Substitutions in a minibinder against BUD32

The target is the EKC/KEOPS complex subunit BUD32 from Saccharomycetales.

Target sequence: MSVQLINKAQELLNNIPLNVISQGAEAIVFETQTHPFLPKSNQLSTTKFIIKYRPRKPYRHPTLDLQIVNSRTQSEARLLHKLYQLGIKAPRLMAVDGPNGIIWMESVGGTLPNGETSSLKNMLWFKEKSQEERKDSENESNIALDGEVRDIMSKVGAAVAKLHLANIVHGDLTSSNIILDQRNDKWEPMLIDFGLSSYSLLAEDEAVDLYVLERALISTHPIYFKSYNEWLLQGYERTFKEASSSKKFKEISRRLQDVRLRGRKRSMLG

Starting binder sequence: SNVEVTDDPSVFLDDDDDDEDSRNFVYVFYFEDYGVTEDDLEYIASKFKEFVDSTGPGGKAKLIRVKR

Backbone model:
């Protein structure tokens, strides 16, 4: 299955070495250490790059498929560069080939002590597992773990708030789409994967973003999700307050309550 | 060269996805802190043109310089 898509991607990318990071319904994400345009003598040997590839779909009419692939690829790439111009932390766009569905960007984040990538999902699982091991030893407490996780979740809330203050909706806020980049021994969150993102002035659309993240936390982190969501929303609210936008925060919060009610009904109706 | 170079990102940001001209471009963003020389830029433009030529007929490239 993915071998044919990987081979096609390598043809489009002049057979550079590619490591598959993830494969979703619409795209394959690769990591490489090879800059496609610099001479090998000038390659940054420690620098990693991310390539997102949207393959063509043979079941679509070729002209329509090209239009869809190009539109989605260009839209995501334009948003990445606009985020850079706005000072919102996101991977820097390095190249885009819309018709071939290729986005080339910086690799962000790092590696956790357990060898996993530093997504919020993996970080929370790492911290939760470490806490359970300490409970079993009876030599540890939860307080130190809560402090660092609280700081991380508050910063995640701030990152989402900065996006929403710019009237941008992420559209796929899961704990896997939040990467922690280490700065001065502290983890700084960065949002990734803007493939479903859009501009919106509607508070309901921002509330849906928050609801999607809330549901992801419930699903993947069921023991501590209440605390995570509380800390997230505290950082989110504080960021709106610091931007003198408390009125908009209150509207988003009200819409979030409405979205929670509709989400429960929609889930039960199927 | 066959690769256009600009400091103005609006050539990319303001393009309409439905515009047939925008479909023919590959955009490369060169960040100043990568520290490449002028010779490196010519190499980048050459390799980028080679890459664009391999993606289909009529392809063109724009190299956007991003300053701090």
């Amino acid at each position: 299955m993915s071998v044919q898509l990987i081979n096609k991607a390598q043809e489009l990318l002049n057979n550079i070495p590619l490591n598959v990071i993830s494969q979703g319904a619409e795209a394959i994400v690769f990591e490489t250490q090879t800059h496609p345009f610099l001479p090998k003598s000038n390659q940054l040997s420690t620098t990693k790059f991310i390539i997102k590839y949207r393959p063509r779909k043979p079941y679509r009419h070729p002209t329509l498929d090209l239009q869809i692939v190009n539109s989605r690829t260009q839209s995501e790439a334009r948003l990445l560069h606009k985020l850079y111009q706005l000072g919102i932390k996101a991977p820097r766009l390095m190249a885009v080939d819309g018709p071939n569905g290729i986005i080339w960007m910086e690799s962000v984040g790092g590696t956790l002590p357990n060898g996993e990538t530093s997504s919020l999902k993996n970080m929370l699982w790492f911290k939760e597992k470490s806490q359970e091991e300490r409970k079993d030893s009876e030599n540890e407490s939860n307080i130190a773990l809560d402090g660092e996780v609280r700081d991380i979740m508050s910063k995640v809330g701030a990152a989402v708030a900065k996006l929403h203050l710019a009237n941008i909706v992420h559209g796929d806020l899961t704990s896997s789409n939040i990467i922690l980049d280490q700065r001065n021994d502290k983890w700084e969150p960065m949002l990734i994967d803007f493939g479903l993102s859009s501009y919106s002035l509607l508070a309901e659309d921002e509330a849906v973003d928050l609801y999607v993240l809330e549901r992801a936390l419930i699903s993947t982190h069921p023991i501590y999700f209440k605390s995570y969501n509380e800390w997230l929303l505290q950082g989110y609210e504080r960021t709106f307050k610091e931007a003198s936008s408390s009125k908009k925060f209150k509207e988003i919060s009200r819409r979030l309550q409405d979205v929670r009610l509709r989400g429960r009904k929609r889930s039960m109706l199927g | 060269s066959n690769v256009e170079v600009t400091d103005d990102p609006s050539v990319f940001l303001d393009d309409d996805d439905d515009d047939e001209d925008s479909r023919n471009f590959v955009y490369v963003f060169y960040f100043e802190d990568y520290g490449v020389t002028e010779d490196d830029l010519e190499y980048i433009a050459s390799k980028f043109k080679e890459f664009v030529d391999s993606t289909g007929p009529g392809g063109k490239a724009k190299l956007i310089r991003v300053k701090r």

All structures and binding changes described here are computational predictions, not experimental observations.

The first design changes the binder's Y to M at position 27, in its second strand, and K to I at position 47, in its third helix. Computed binding goes down sharply. In the starting design, Y27 lies against target V96 and shares a backbone hydrogen bond with it, while K47 only grazes target P36 and F37. The variant cannot be placed reliably on the target, so its contacts are unknown. Losing the aromatic ring where the strands pair is a plausible cause, but the two substitutions cannot be separated. Neither is kept.

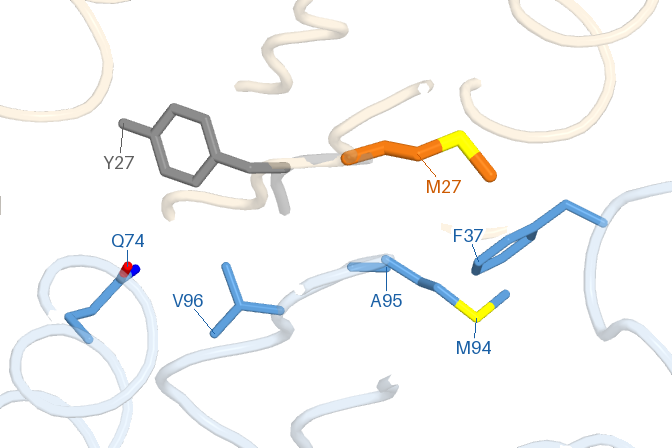
Y to M at binder position 27 near target M94, A95 and V96, with the old side chain in gray, the new one in orange and target residues in blue. In every panel, a dashed line is a polar contact in that particular model; the text follows the consensus of the predictions, so the two can differ.

Changing G to R at position 59, in a binder loop, has a large positive predicted effect. Glycine makes no lasting contact with the target, whereas arginine forms a salt bridge with target D97. Binder F51 also shifts from target D97 to W104, and binder Y34 leaves target M94. Giving the acidic D97 a positive partner probably explains much of the gain. This becomes the best design so far.

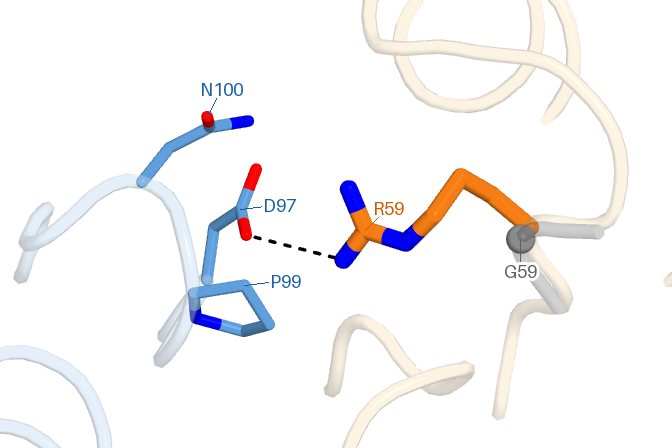
G to R at binder position 59, with target D97, P99 and N100.

The next design substitutes F to Y at position 31, in the second strand, and is predicted to be neutral. Either ring rests against target Y84 and R92. Tyrosine also reaches target L93 and hydrogen-bonds to its backbone, while binder R68 comes close to the similarly charged target R92. The new bond may only repay the cost of taking the hydroxyl out of water. F31 stays.

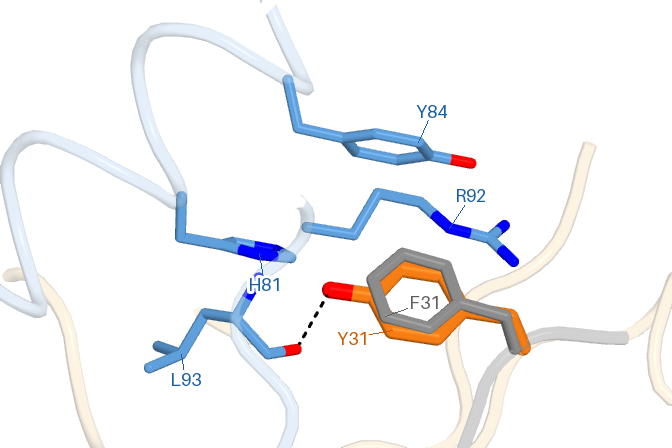
F to Y at binder position 31, with target H81, Y84, R92 and L93.

Pairing F to Y at position 31 with R to Q at position 68, the binder's last residue, leaves computed binding about level. Y31 makes the same contacts as before. R68 has no steady partner in the best design so far, and Q68 merely brushes target Y84. Elsewhere, binder Y34 hydrogen-bonds to target E106 and binder K47 meets target F37. Since removing the charge uncovers no benefit, repulsion from R68 is unlikely to have masked one. Neither substitution is retained.

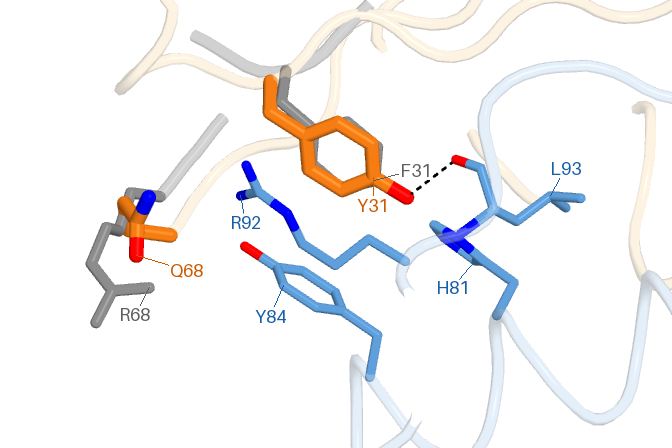
F to Y at binder position 31 and R to Q at position 68, with target Y84, R92 and L93.

With V to I at position 28 and F to Y at position 31, both in the second strand, the design scores about the same as the best so far. Isoleucine sits against target F37 just as valine does, so its extra carbon finds no new partner. Y31 again bonds to the backbone of target L93, and binder F51 loses target W104. Both substitutions are dropped.

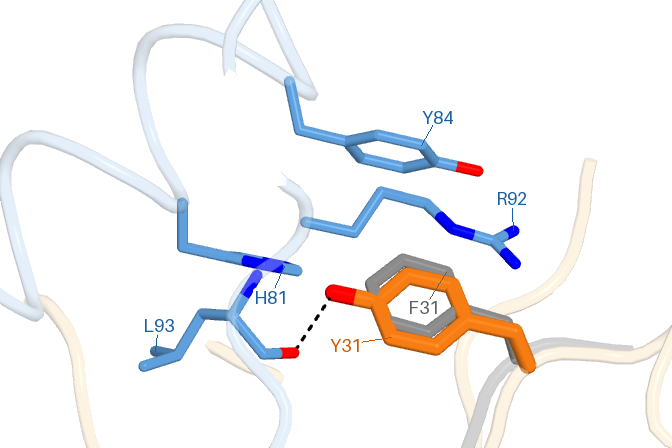
F to Y at binder position 31, beside target H81, Y84, R92 and L93.

Next come Y to L at position 30, in the second strand, and F to A at position 48, in the third helix. This design is far superior by the score. Y30 has no stable target contact and L30 only skims target L38, while A48 still meets target F37, as the phenylalanine did. The added contacts lie elsewhere: binder K47 settles against target F37, binder F51 against target D97, and binder Y34 makes a backbone hydrogen bond to target N42. Trimming the bulky side chains may let their neighbours fit the target better, though neither substitution can be credited alone. Both are carried forward with R59.

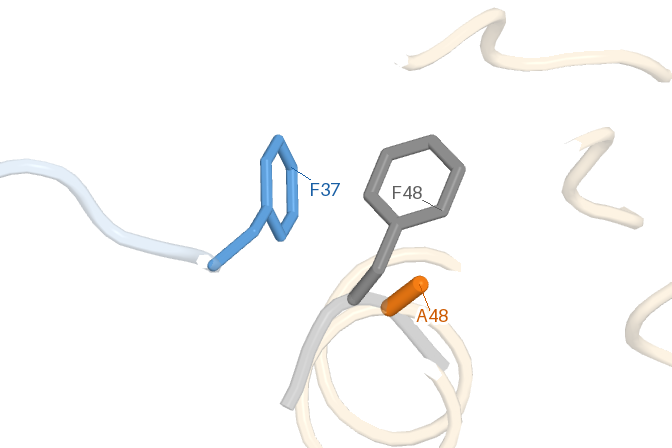
F to A at binder position 48, with target F37.

Substituting F to Y at position 51, in the third helix, and R to L at position 59 has little net predicted effect. Y51 keeps the ring's contacts with target F37, D97 and W104 and adds a hydrogen bond to D97. L59 gives up the salt bridge and leans on target P99. Binder D17 loses its contacts with target S71 and R78, and binder Y34 its bond to target N42. The tyrosine may stand in as a polar partner for D97, or the leucine's packing may compensate. The best design so far keeps F51 and R59.

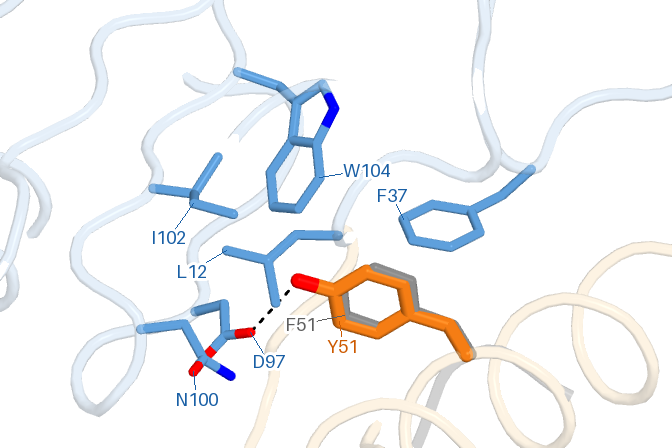
F to Y at binder position 51, with target F37, D97 and W104.

Another design combines F to Y at position 51 with T to R at position 55, a turn further along the helix. Computed binding is essentially unchanged. Y51 again hydrogen-bonds to target D97. T55 has only glancing contact with target N100, whereas R55 bonds to the backbone of target L12, and binder D17 slips off target S71. With R59 already present, these extra polar contacts seem to add little, and the pair is set aside.

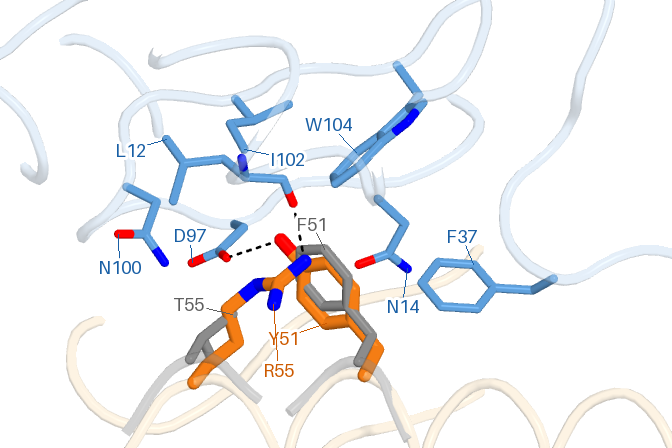
F to Y at binder position 51 and T to R at position 55, with target L12, D97, N100 and W104.

The design with D to A at position 15, in a loop, and F to T at position 25, in the second strand, scores above the best so far. At this stage D15 makes only faint contact with target R78, while A15 forms a backbone hydrogen bond to it. Both F25 and T25 sit at the fringe of target V96. Alanine may help the loop settle against R78, but D15 makes the same bond in the starting design, and the change at position 25 could also matter. Both substitutions are kept.

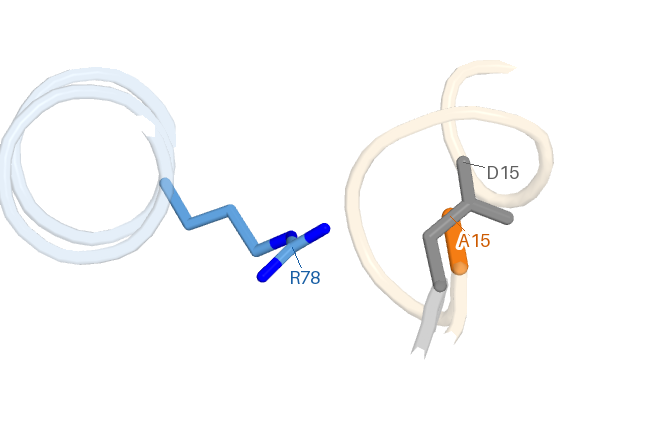
D to A at binder position 15, with target R78.

Y to E at position 43, in the third helix, is predicted to be neutral. Tyrosine covers L38 and P39 in a target loop, and glutamate holds on to P39 alone. The ring's contact with L38 therefore appears dispensable, although Y43 remains in the best design so far.

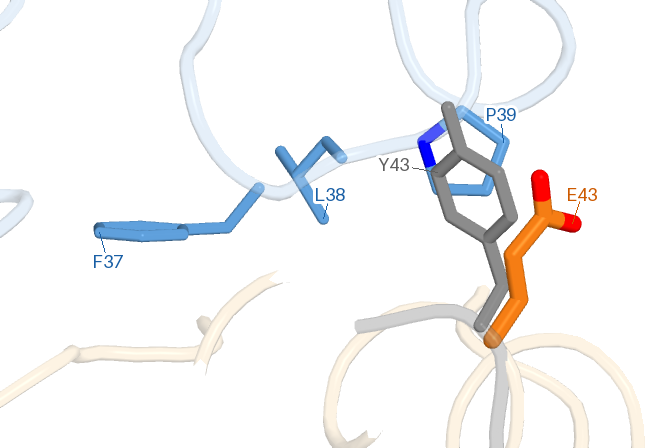
Y to E at binder position 43, with target F37, L38 and P39.

For R to E at position 59, the predicted effect is negative. The salt bridge with target D97 disappears, and glutamate finds no steady partner. An acidic side chain is probably repelled by D97, which agrees with the earlier predicted gain from arginine over glycine. R59 is retained.

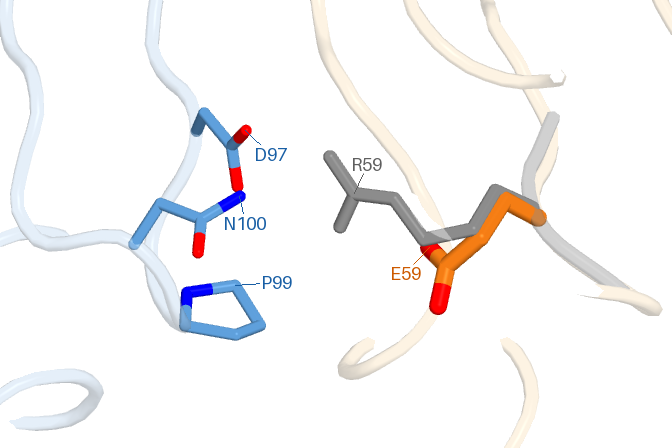
R to E at binder position 59, with target D97, P99 and N100.

F to Y at position 31, now made on the current best design, scores level with it. Tyrosine keeps target Y84 and R92, trades target H81 for L93, and bonds to the L93 backbone, while binder Y43 loses target L38. The same hydrogen bond has now appeared in several settings without a predicted gain, showing that a plausible new contact need not improve a design. F31 stays.

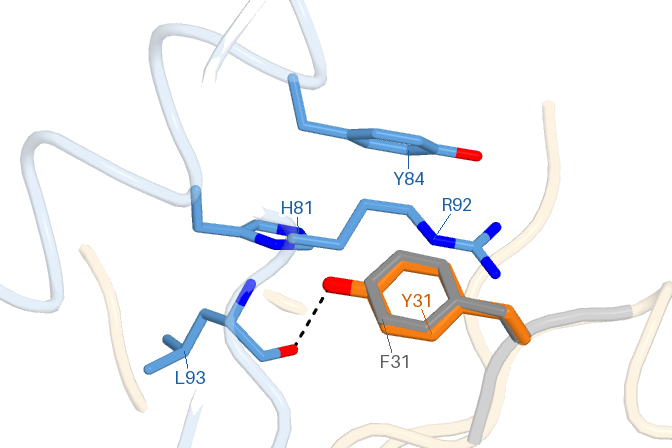
F to Y at binder position 31, among target H81, Y84, R92 and L93.

The following design changes S to A at position 22, in the second helix, and Y to W at position 43. Computed binding holds steady. S22 lightly touches target Q74 and R78, and A22 brushes only Q74. Tryptophan covers the same target L38 and P39 as tyrosine, so the larger ring seems to find nothing more on this loop. Neither is adopted.

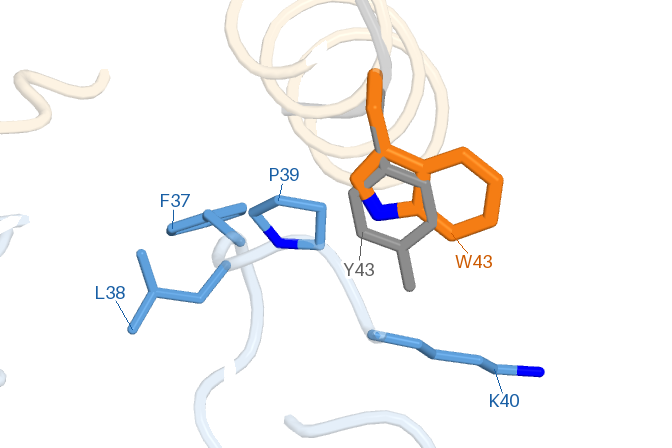
Y to W at binder position 43, with target F37, L38, P39 and K40.

Changing R to M at position 68 has a neutral predicted effect. Arginine grazes target Y84, methionine grazes both Y84 and R92, and binder Y43 loses target L38. As with glutamine earlier, the end of the chain appears too loosely engaged for its chemistry to matter much. R68 remains.

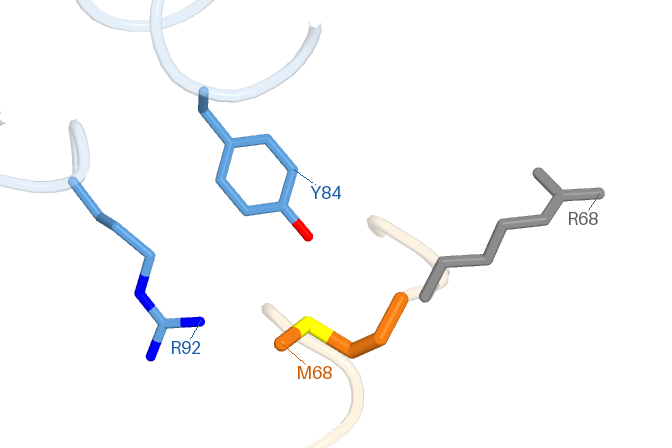
R to M at binder position 68, with target Y84 and R92.

Together, V to F at position 28 and A to Y at position 48 are predicted to be deleterious. F28 keeps valine's contact with target F37 and extends to target A95. Y48 presses on F37, which A48 by now only just reaches. However, binder D40, Y43 and K47 lose their packing against target P39, L38 and F37, respectively. Two added rings around F37 may crowd the third helix away from this target loop, though either could be chiefly responsible. Both are discarded.

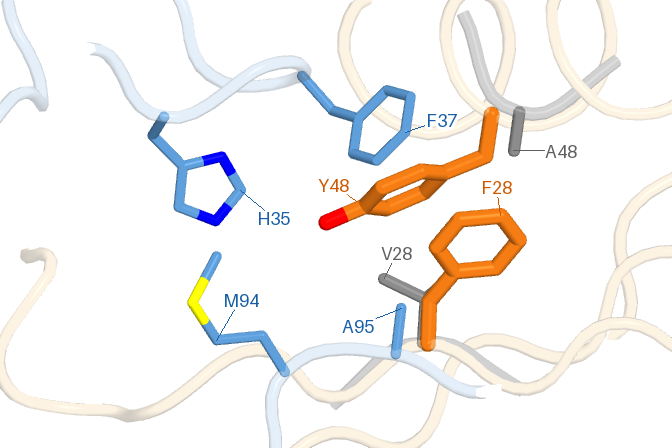
V to F at binder position 28 and A to Y at position 48, with target F37, M94 and A95.

A design with V to L at position 26 and F to L at position 29, both in the second strand, is comparable by the score to the best so far. V26 contacts target D97, and the longer L26 also reaches target F37 and W104. L29 keeps target H81 and L93 and the backbone hydrogen bond with target M94, but no longer packs against M94. Either both substitutions are tolerated while the strands stay paired, or a gain offsets a loss. Neither is carried forward.

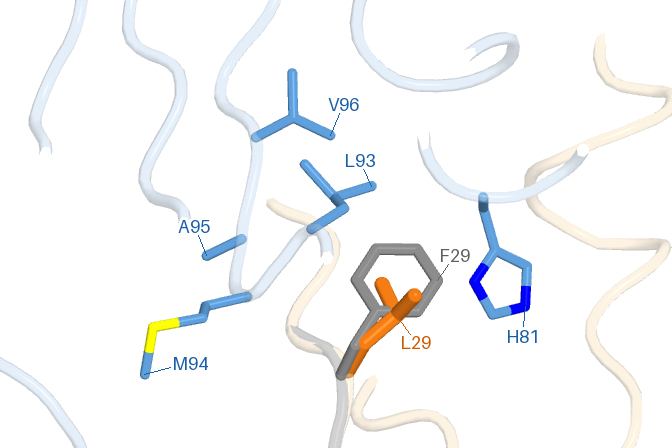
F to L at binder position 29, with target H81, L93 and M94.

With S to G at position 22 and Y to R at position 27, computed binding goes down. G22, like serine, is only marginally in contact with target Q74. R27 preserves the backbone hydrogen bond with target V96 but loses the tyrosine's packing against it, and binder R23 picks up target N70. A charged, flexible side chain is probably a poor cover for the nonpolar V96, although glycine could also loosen the second helix. S22 and Y27 stay.

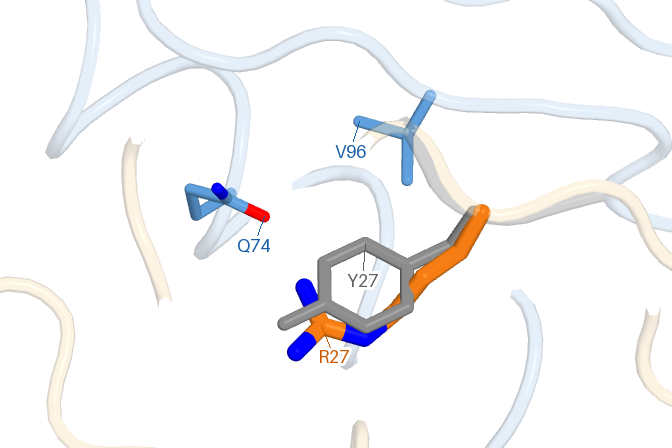
Y to R at binder position 27, with target Q74 and V96.

A to W at position 48 is predicted to be neutral. Where alanine scarcely reaches target F37, tryptophan spreads across target P36, F37, A95 and W104, while binder Y34 loses target L38. The added packing may be offset by adjustments nearby. A large ring evidently can fit here, so the earlier gain at positions 30 and 48 cannot be read simply as a need for a small residue at 48. A48 is kept.

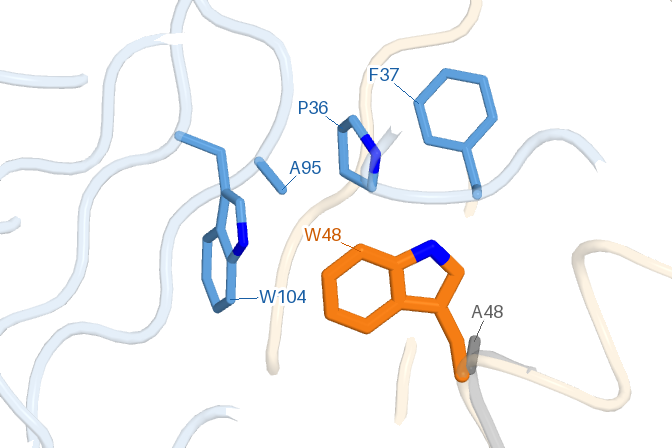
A to W at binder position 48, with target P36, F37, A95 and W104.

The best design overall carries D to A at position 15, F to T at position 25, Y to L at position 30, F to A at position 48 and G to R at position 59. It scores far above the starting design, and its interface is predicted with confidence.

Final binder sequence: SNVEVTDDPSVFLDADDDDEDSRNTVYVFLFEDYGVTEDDLEYIASKAKEFVDSTGPGRKAKLIRVKR

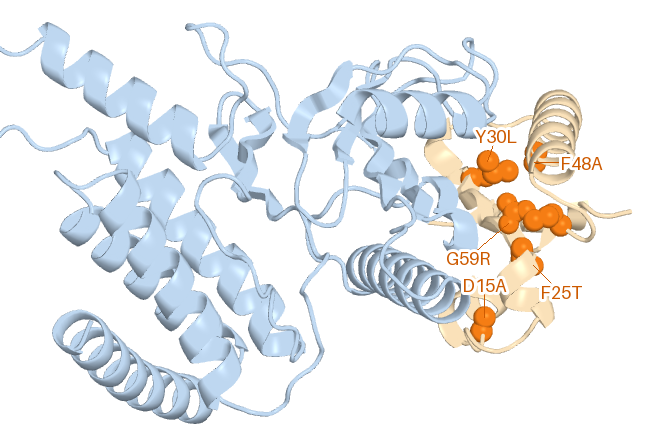
The whole final complex, with the target in pale blue, the binder in pale orange and side chains that differ from the start as orange spheres.

The predictions favor a binder whose second strand pairs with target M94 and V96 through the backbones of F29 and Y27, with nonpolar side chains around that pairing. On one side, binder V28, I44 and F51 gather around target F37. On the other, binder F12, L13, F29, F31 and V66 cover the target helix from A77 to Y84 and nearby L93. Binder D17 and D33 supply negative charges for target R78 and R92. Of these, positions 12, 13, 17, 33, 44 and 66 are never varied, so their roles rest on modelled contacts alone.

The clearest single preference is for arginine at binder position 59, opposite target D97. L30 with A48, and A15 with T25, are favored as pairs. Tyrosine is worth keeping at position 27, since both designs that replace it score lower, though each has a second substitution. Positions 43 and 68 tolerate varied chemistry, and an added hydroxyl at 31 or 51 brings no evident gain. The predictions argue against glycine or an acidic residue at 59, and against placing large rings at 28 and 48 together.